The target is a ferredoxin from Alcaligenaceae, a member of a family of small electron-carrying proteins.

Target sequence: MSDAQDSHVVNVMPADWRFEAGPGEALVGAAARAGIRLPASCRNGTCRTCMCALVEGEVAYPGGRPGLTAEEMQEGWILPCVARARTDLRIEVPDAAPLEIAPPRPIMTGPRR

The site spans strands and loops, with charged side chains such as Asp16, Arg18, Glu56, Arg90 and Glu92 set among hydrophobic ones such as Met13, Val55 and Trp77. The binder is an antibody Fv, numbered sequentially along each chain. Its residues are marked VH or VL, and unmarked residues belong to the target. All structures and binding effects described here are computed, not measured.

Starting design: VH: QVQLVQSGAEMKKPGASVKVSCKASGYTSTRSEIHWVRQAPGQGLEWMGWILGLFGSPNYAQKFQDWVTMTRDTSINTAYMELRLRSDDTAVYYCARNNIKLSPGTIGDWGQGTLVTVSS VL: DIQMTQSPSFLSASVGDRVTITCRASQGIDKYLAWYQQKPGKAPKLLIYAASNLQRGVPSRFGGSGSGTEFTLTISSLQPEDFATYYCQQRYRTPYTFGPGTKVEIK

Predicted structure:
């Protein structure tokens, strides 16, 4: 496919931060690139440490089924370490924090477009 | 399909608290955010805060942070807004939700409103 | 907090007129702007979301445009049922503030 880069805006609540997630980019990695730490441990979707709530939008799992039951996915639980944004998202991540980096840039987003 | 039904009108004195309920019927999703918006008589709309999805994280406008508590009981699909009242808090209080299927990112469904009257 | 203003505060118009209402944000909000219609004694009704998208069931005479800090709501041919108060709301950053409203009355 020759589609343009379909970046999506991800709004992290309750902190009210925004970061962009590129095509094929797992949400944990996209957040880290923007200076936001989402909870993560295993990176392969099995440990559930990254589990957060999808408030708005849709995700996909191109690497196959995540470590969530069908009922959990229906309720809106997602695993950002392996999830990719299909649309703009709003996610609930109470434990999201700034990545430890050189001060003073704890919040990097100011989404455009 | 989805209806938000609020509790009935209340008359209170300054210093009392009111707890307004907002019951969702016709839907099974637990991930929708619930917003609370008020409107004083003859005035515009004022966003008070929201309570989020499955974790139930509240987020309040700073003006209300020490005065309001928003909660939800997902087992009965009901959200609550409790406010410690001052004399200028007479208003209609609305609950509303983000309708992910119809208008992602915006408030699409509103309750009928609950009039709270504060009088000495 | 992002402050929202609307102009005009009030307008008087006849059935069939084209009506334009503007909304201005105190800082850039991208396209995260909604428009609502409210009639007396009723809850607000969503008309436009994400600045320009018409909500399902809203007549095509309503249109929205803009991005950043300047937004417009247009009613191309005013109908009797369109006499109401119209509010914009930014959805970019909490608190999700509303504009003060524009009351549209029959001339």
């Amino acid at each position: 496919m020759s589609d343009a880069q379909d970046s999506h805006v991800v709004n992290v609540m309750p902190a009210d931060w925004r970061f962009e997630a590129g095509p094929g980019e797992a949400l944990v990695g996209a957040a880290a690139r923007a200076g936001i730490r989402l909870p993560a441990s295993c990176r392969n979707g099995t440990c559930r440490t990254c589990m957060c709530a999808l408030v708005e939008g849709e995700v996909a799992y191109p690497g196959g089924r995540p470590g969530l039951t069908a009922e959990e996915m229906q309720e809106g639980w997602i695993l950002p370490c392996v999830a990719r944004a299909r649309t703009d998202l709003r996610i609930e991540v109470p434990d999201a924090a700034p990545l430890e980096i050189a001060p003073p840039r704890p919040i990097m987003t100011g989404p455009r477009r | 399909q989805v209806q938000l039904v609020q509790s009935g009108a209340e008359m209170k004195k300054p210093g009392a608290s009111v707890k307004v309920s907002c019951k969702a019927s016709g839907y099974t999703s637990t991930r929708s955010e619930i917003h609370w918006v008020r409107q004083a008589p003859g005035q515009g709309l004022e966003w008070m805060g929201w309570i989020l999805g499955l974790f139930g994280s509240p987020n309040y406008a700073q003006k209300f942070q020490d005065w309001v508590t928003m909660t939800r009981d997902t087992s009965i699909n009901t959200a609550y807004m409790e406010l410690r009242l001052r004399s200028d808090d007479t208003a209609v209080y609305y609950c509303a939700r983000n309708n992910i299927k119809l208008s992602p990112g915006t408030i699409g469904d509103w309750g009928q409103g609950t009039l709270v009257t504060v009088s000495s | 907090d992002i402050q929202m203003t609307q102009s005009p505060s009030f307008l008087s118009a006849s059935v069939g007129d084209r009506v334009t209402i503007t909304c201005r944000a105190s800082q850039g909000i991208d396209k995260y702007l909604a428009w609502y219609q409210q009639k007396p004694g009723k809850a607000p009704k969503l008309l436009i979301y994400a600045a320009s998208n018409l909500q399902r069931g809203v007549p095509s005479r309503f249109g929205g445009s803009g991005s950043g800090t300047e937004f417009t709501l247009t009613i191309s041919s005013l109908q009797p049922e369109d006499f109401a108060t119209y509010y914009c709301q930014q959805r970019y950053r909490t608190p999700y503030t509303f504009g003060p409203g524009t009351k549209v009355e029959i001339k």

Each design is made from the best one so far, called the working design, and compared with it.

What happens with VL Tyr32Asn?

Predicted affinity decreases sharply. The tyrosine, in CDR-L1, only grazes Val9 and Asp88, yet with asparagine the model cannot place the antibody reliably. Such light contacts do not explain so large a loss.

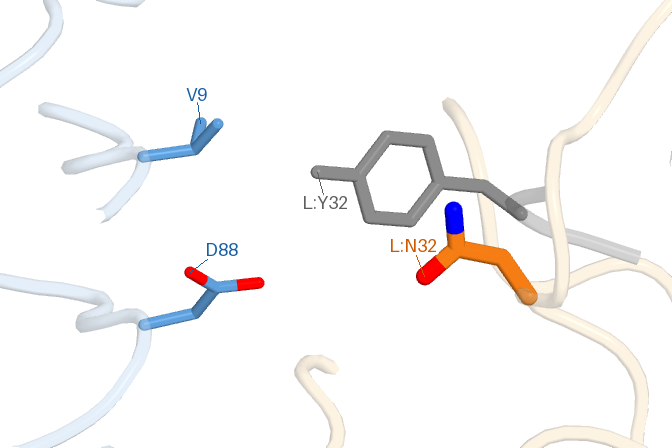
VL Tyr32Asn is shown near Val9 and Asp88, with the old side chain gray, the new one orange and target residues blue. In every panel, a dashed line is a polar contact in that particular model; the text follows the consensus of the predictions, so the two can differ.

How do VH Ser57Asp and VL Asp30Tyr fare together?

Predicted binding is greatly reduced. VH Ser57, in CDR-H2, hydrogen-bonds to Glu92 through backbone and side chain, while VL Asp30, in CDR-L1, has no lasting contact. The mutant has no dependable pose. Aspartate could repel Glu92, but the two mutations cannot be judged separately.

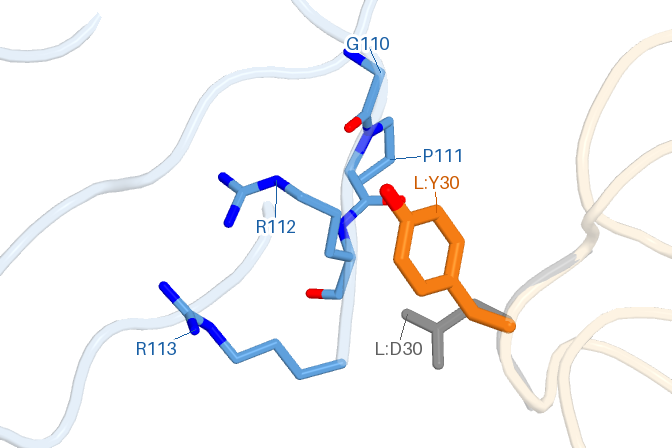
VL Asp30Tyr is overlaid on the earlier pose beside target residues Gly110 to Arg113.

What about VL Tyr92Leu with VL Thr94Tyr, both in CDR-L3?

The pair lowers predicted affinity steeply. VL Tyr92 lies against Arg18 and hydrogen-bonds to it through the backbone, while VL Thr94 bonds to Asp16 through backbone and side chain. After mutation, the placement is uncertain. Either the lost ring or the added bulk near Asp16 could be responsible.

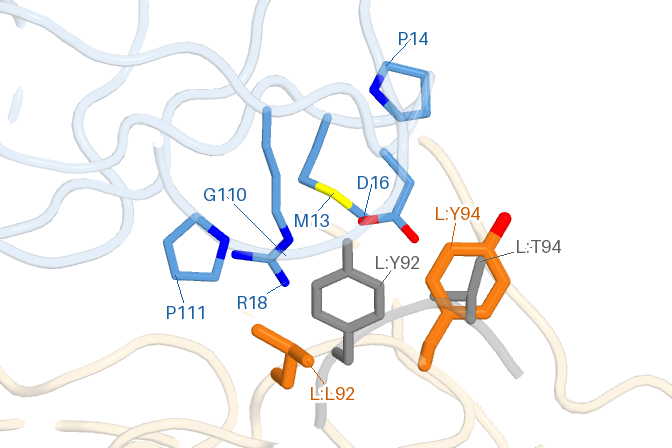
VL Tyr92Leu and VL Thr94Tyr appear with Met13, Pro14, Asp16 and Arg18.

What follows from combining VH Glu33Phe and VL Tyr96Asp?

Predicted binding is again much reduced. VH Glu33, in CDR-H1, forms a salt bridge with Arg90 but sits near the like-charged Glu56. VL Tyr96, in CDR-L3, brushes Asn11, Met13, Asp16 and Arg90. No clear binding mode emerges for the mutant, and neither mutation can be singled out.

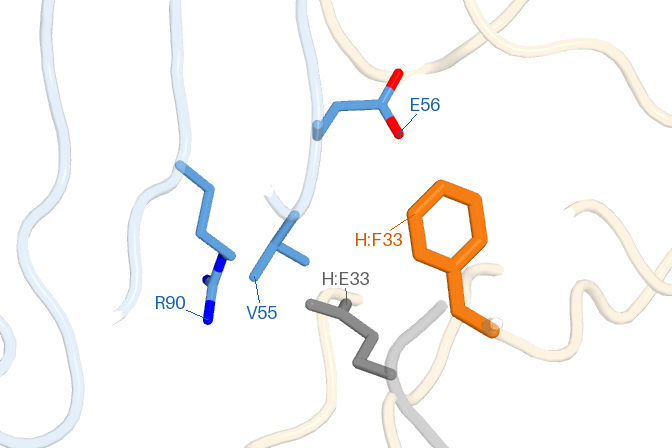
VH Glu33Phe is shown with Val55, Glu56 and Arg90.

What does VL Lys31Asn do?

It brings a large decrease in predicted affinity. This CDR-L1 lysine has no persistent contact with the target, yet replacing it leaves the docking unresolved. The contacts offer no explanation.

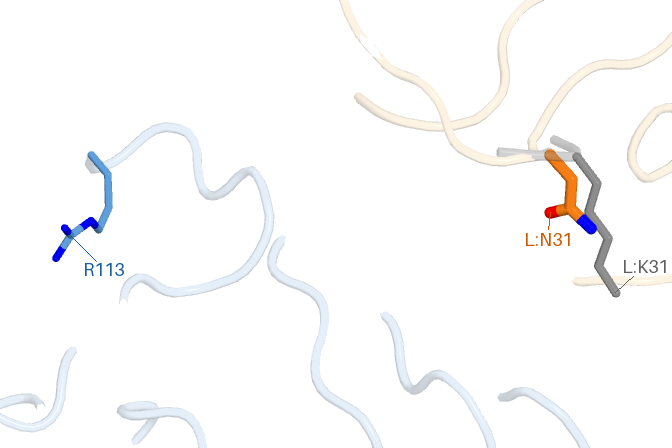
VL Lys31Asn is shown near Arg113.

How does VH Glu33Pro compare?

Predicted affinity increases greatly. Proline gives up the salt bridge to Arg90, removes the negative charge beside Glu56 and rests against Val55. Elsewhere, VL Arg91 gains a salt bridge to Glu56 and VH Ser103 a hydrogen bond to the Asp88 backbone, while VH Pro104 loses contact with Glu56.

A compact, neutral residue probably suits this spot by fitting against Val55 and letting Glu56 pair with a positive charge. The earlier phenylalanine also removed the acid, but it was bulkier and came with a second mutation. VH Pro33 enters the working design.

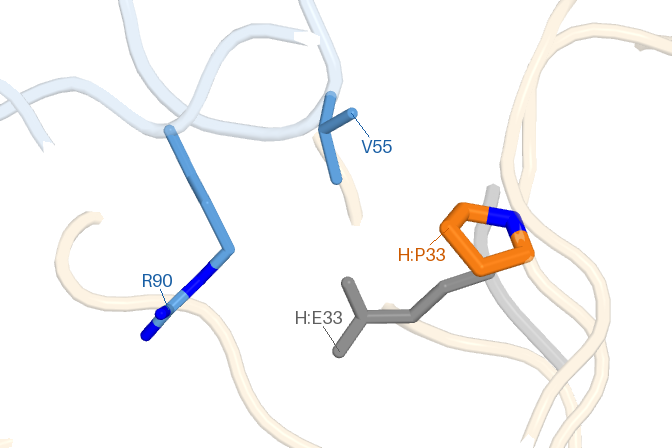
VH Glu33Pro is shown with Val55 and Arg90.

What is the effect of VH Leu54Gly?

Predicted binding is strongly reduced. This CDR-H2 leucine nestles against Ala53, Gly76 and Trp77, and its backbone bonds to Glu92. With glycine, the modelled complex becomes unreliable, plausibly because the hydrophobic contact disappears and the loop loosens.

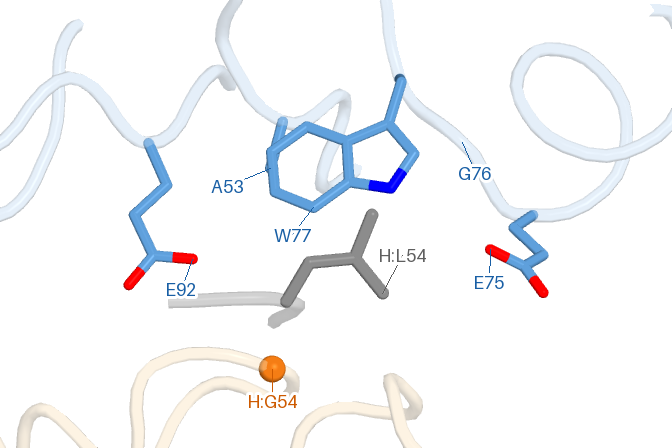
VH Leu54Gly is overlaid on the earlier pose with Ala53, Gly76, Trp77 and Glu92.

And VH Ser57Asn?

Predicted affinity falls a long way. In the working design, the serine touches Pro14 and Glu92 and keeps its hydrogen bonds to the latter. Asparagine yields no trustworthy pose. Since it is neutral, repulsion cannot be the whole story at this position. Both it and aspartate may be too large for the space the hydroxyl occupies.

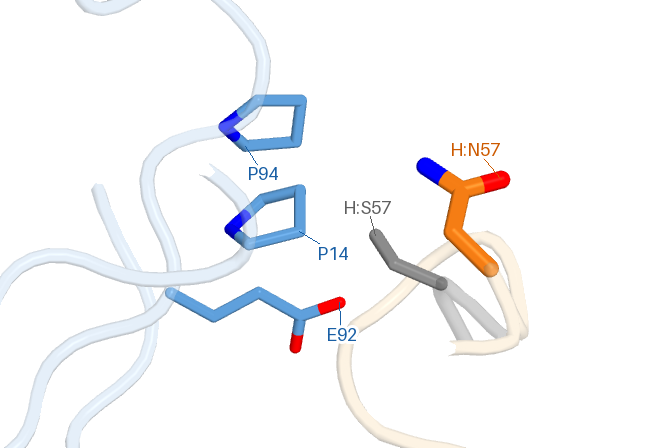
VH Ser57Asn is overlaid on the earlier pose with Pro14, Glu92 and Pro94.

Where does VL Arg91Tyr lead?

It leads to greatly reduced predicted binding. This CDR-L3 arginine pairs with Glu56 and bonds through its backbone to Arg90, despite the like charge there. With tyrosine, the model finds no convincing arrangement. The salt bridge appears to be worth more than any relief from repulsion.

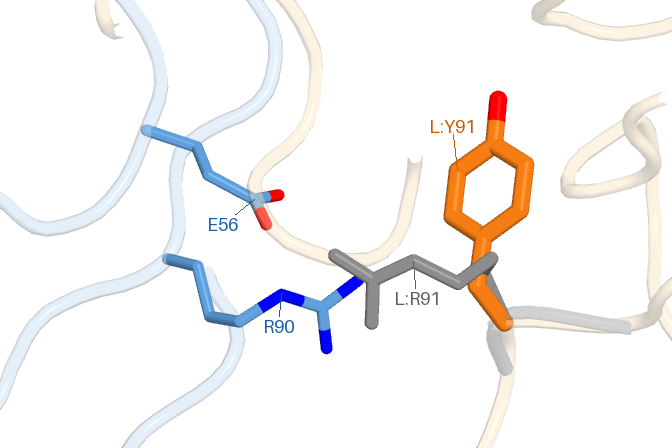
VL Arg91Tyr is overlaid on the earlier pose with Glu56 and Arg90.

What comes of VL Tyr32Arg?

Predicted affinity decreases substantially. The tyrosine now hydrogen-bonds to Asp88. Arginine forms a salt bridge there instead, but also brings positive charge near Arg90, and the antibody shifts. VL Lys31 loses the salt bridge it has to Asp88 in the working design, VH Ser103 loses its bond to that residue's backbone, and VH Leu54 leaves Gly76. Together with the asparagine result, this suggests that tyrosine's shape and reach matter.

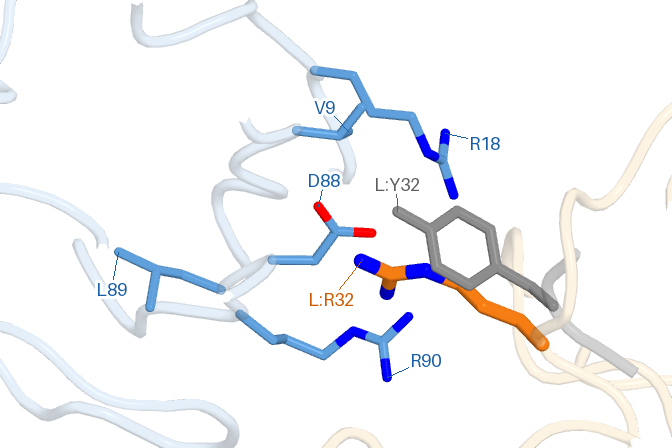
VL Tyr32Arg is shown with Val9, Arg18, Asp88 and Arg90.

How do VH Ser29Leu and VH Ile100Val perform as a pair?

Predicted binding is improved. VH position 29, in CDR-H1, makes no regular target contact before or after. In CDR-H3, VH Ile100 touches Val55 and shares a backbone hydrogen bond with Gly57, whereas the shorter valine lacks that bond and lies against Val55 and Glu56.

VH Asn59 gains contact with Met13 and a bond to the Pro14 backbone, while VH Ser103 lets go of Asp88. The interface may settle slightly differently, but neither mutation can take sole credit. Both join the working design.

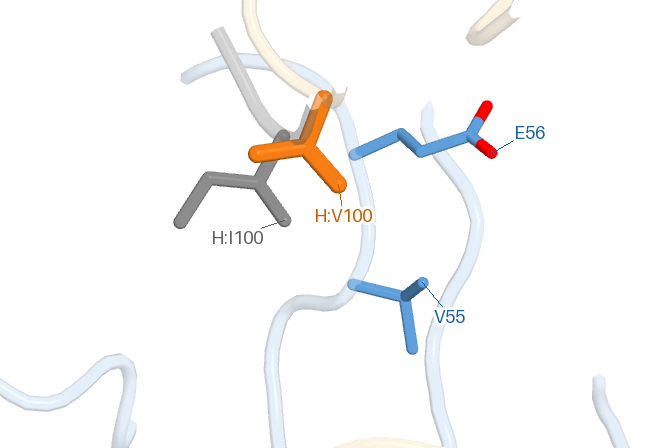
VH Ile100Val is shown with Val55 and Glu56.

What does VL Arg93Tyr give?

Predicted binding is essentially unchanged. The CDR-L3 arginine only skims Asp16 and Arg18. Tyrosine settles against Arg18 and Gly110, while VL Asp30 comes near the like-charged Asp88. These effects may be small or may cancel, and the arginine stays.

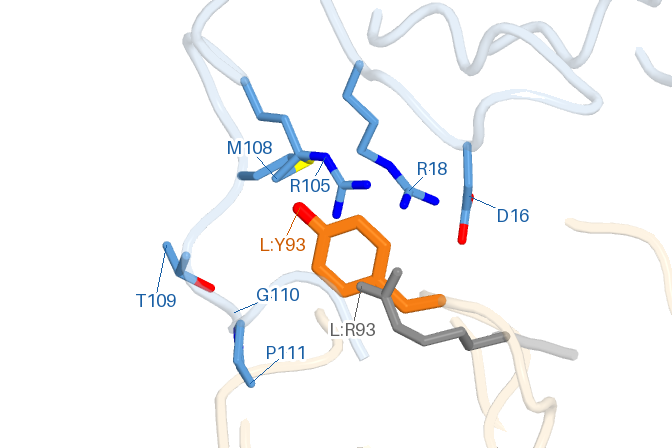
VL Arg93Tyr is shown with Asp16, Arg18 and Gly110.

What about VH Ser103Asp?

Predicted affinity holds about level. Neither residue at this CDR-H3 position keeps a consistent target contact here, which may explain why the charge is tolerated. The mutation is not kept.

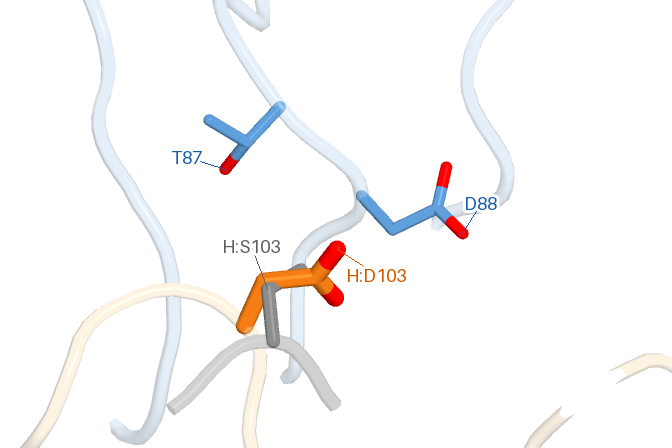
VH Ser103Asp is shown near Thr87 and Asp88.

What results from VH Asn59Arg with VH Asn98Glu?

Predicted binding is reduced by a wide margin. In CDR-H2, arginine preserves the asparagine's bond to the Pro14 backbone but loses its contact with Met13. In CDR-H3, glutamate loses the hydrogen bond that VH Asn98 makes to Glu56. Another acid near Glu56 is a plausible liability, though either mutation could contribute.

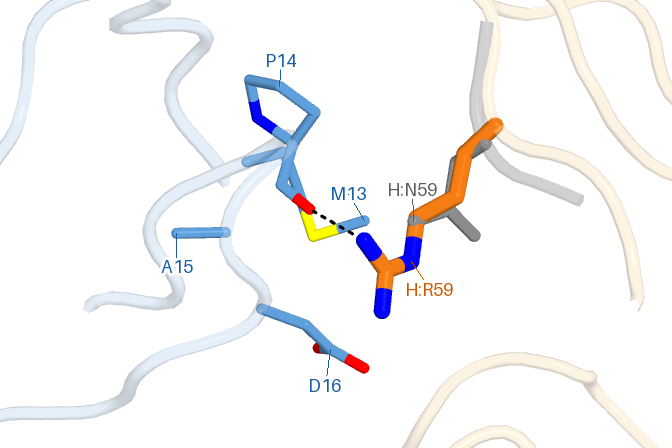
VH Asn59Arg is shown with Met13, Pro14 and Asp16.

How does VH Phe55Ile turn out?

Predicted affinity decreases. The CDR-H2 phenylalanine covers Cys52, Ala53, Trp77, Glu92 and Pro94, with a backbone bond to Glu92. Isoleucine retains all of this except the contact with Cys52. VH Leu54 gains contact with Glu75 but loses its bond to Glu92, while VH Asn59 parts from Met13 and VH Val100 from Glu56. The broad ring seems to fill this patch better than a branched chain.

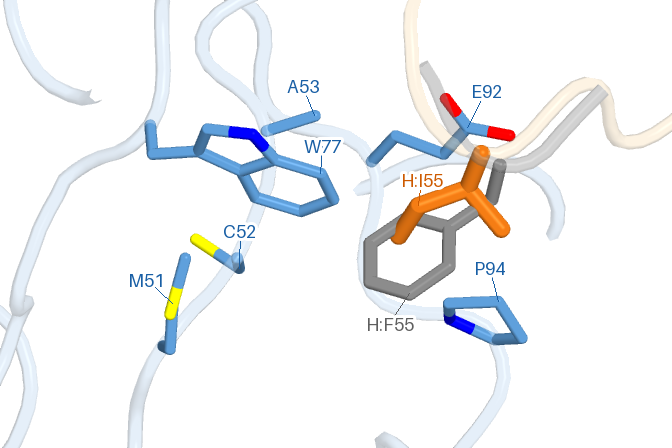
VH Phe55Ile is shown with Cys52, Ala53, Trp77, Glu92 and Pro94.

What happens next door with VH Leu54Ile?

Predicted binding is about the same. Isoleucine reproduces leucine's contacts with Ala53, Gly76, Trp77 and Glu92. VH Gly53 gains a backbone bond to Glu92 and VH Ser103 regains its bond to Asp88, but VH Val100 loses contact with Glu56 and VL Asp30 approaches Asp88. Set beside the glycine result, this suggests that hydrophobic bulk counts for more than exact branching. Leucine is retained.

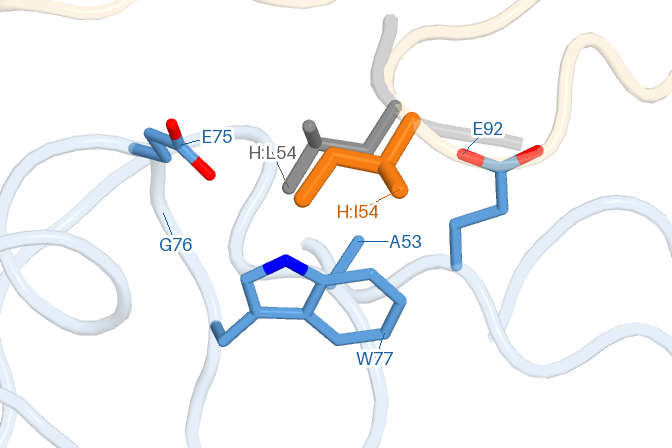
VH Leu54Ile is shown with Ala53, Gly76, Trp77 and Glu92.

What is the result of VL Tyr92Trp?

Predicted affinity increases. Tryptophan keeps the contact and backbone hydrogen bond with Arg18 and also reaches Val9. Aromatic rings often lie well against arginine, and the larger ring probably buries additional hydrophobic surface. VL Trp92 is carried into the working design.

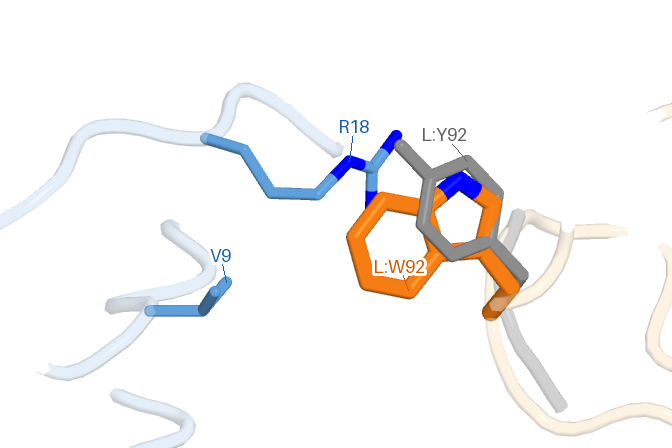
VL Tyr92Trp is shown with Val9 and Arg18.

How does VH Leu52Asp fare?

Predicted binding is heavily reduced. The CDR-H2 leucine fits against Met13, Pro14 and Glu92, and with aspartate no well-defined complex is found. The acid likely both sacrifices hydrophobic contact and repels Glu92.

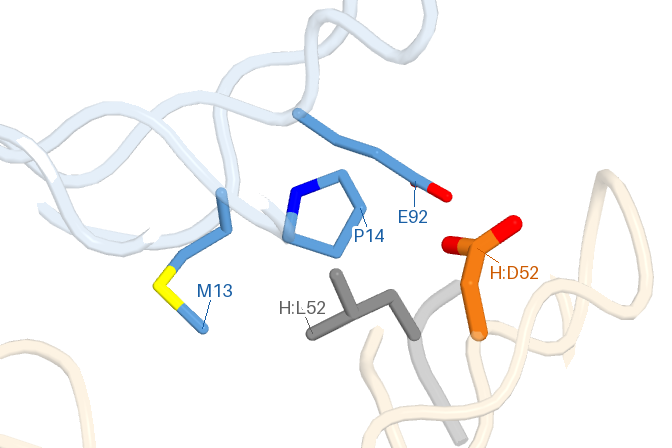
VH Leu52Asp is overlaid on the earlier pose with Met13, Pro14 and Glu92.

The best design overall carries VH Ser29Leu, VH Glu33Pro, VH Ile100Val and VL Tyr92Trp. Its predicted binding is greatly improved over the start, and its interface is modelled with confidence.

Final design: VH: QVQLVQSGAEMKKPGASVKVSCKASGYTLTRSPIHWVRQAPGQGLEWMGWILGLFGSPNYAQKFQDWVTMTRDTSINTAYMELRLRSDDTAVYYCARNNVKLSPGTIGDWGQGTLVTVSS VL: DIQMTQSPSFLSASVGDRVTITCRASQGIDKYLAWYQQKPGKAPKLLIYAASNLQRGVPSRFGGSGSGTEFTLTISSLQPEDFATYYCQQRWRTPYTFGPGTKVEIK

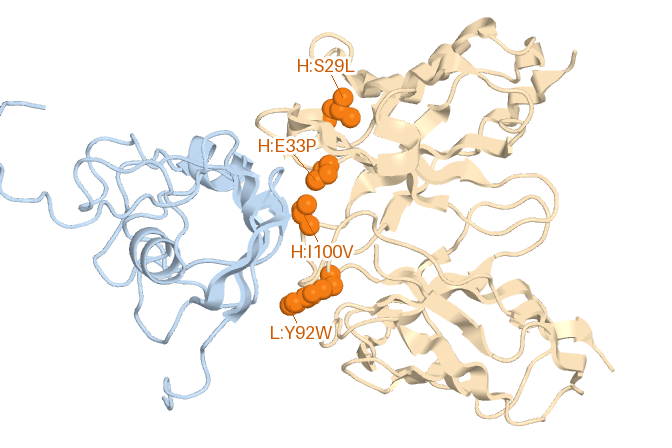
The whole final complex is shown with the target pale blue, the binder pale orange and the side chains that differ from the start as orange spheres.

So what does this target want from a binder?

The predictions favor a hydrophobic CDR-H2 whose backbone hydrogen-bonds to Glu92. That means VH Leu52 against Met13 and Pro14, leucine or isoleucine at VH position 54, and the ring of VH Phe55 near Trp77, with a small hydroxyl from VH Ser57 also bonding to Glu92. Around Val55 and Glu56, they favor compact, neutral VH Pro33 and positive VL Arg91, in a setting that includes the hydrogen bond from VH Asn98. They also favor VL Tyr32 at Asp88 and a large aromatic at VL position 92 spanning Val9 and Arg18, with VL Thr94 bonding to Asp16 nearby.

VL position 93 and VH position 103 tolerate the substitutions tried. The predictions argue against acids near Glu56 or Glu92, against stripping hydrophobic bulk from CDR-H2 and against enlarging VH Ser57. They also caution that a new salt bridge need not help, and that a residue with little visible contact is not necessarily free to change.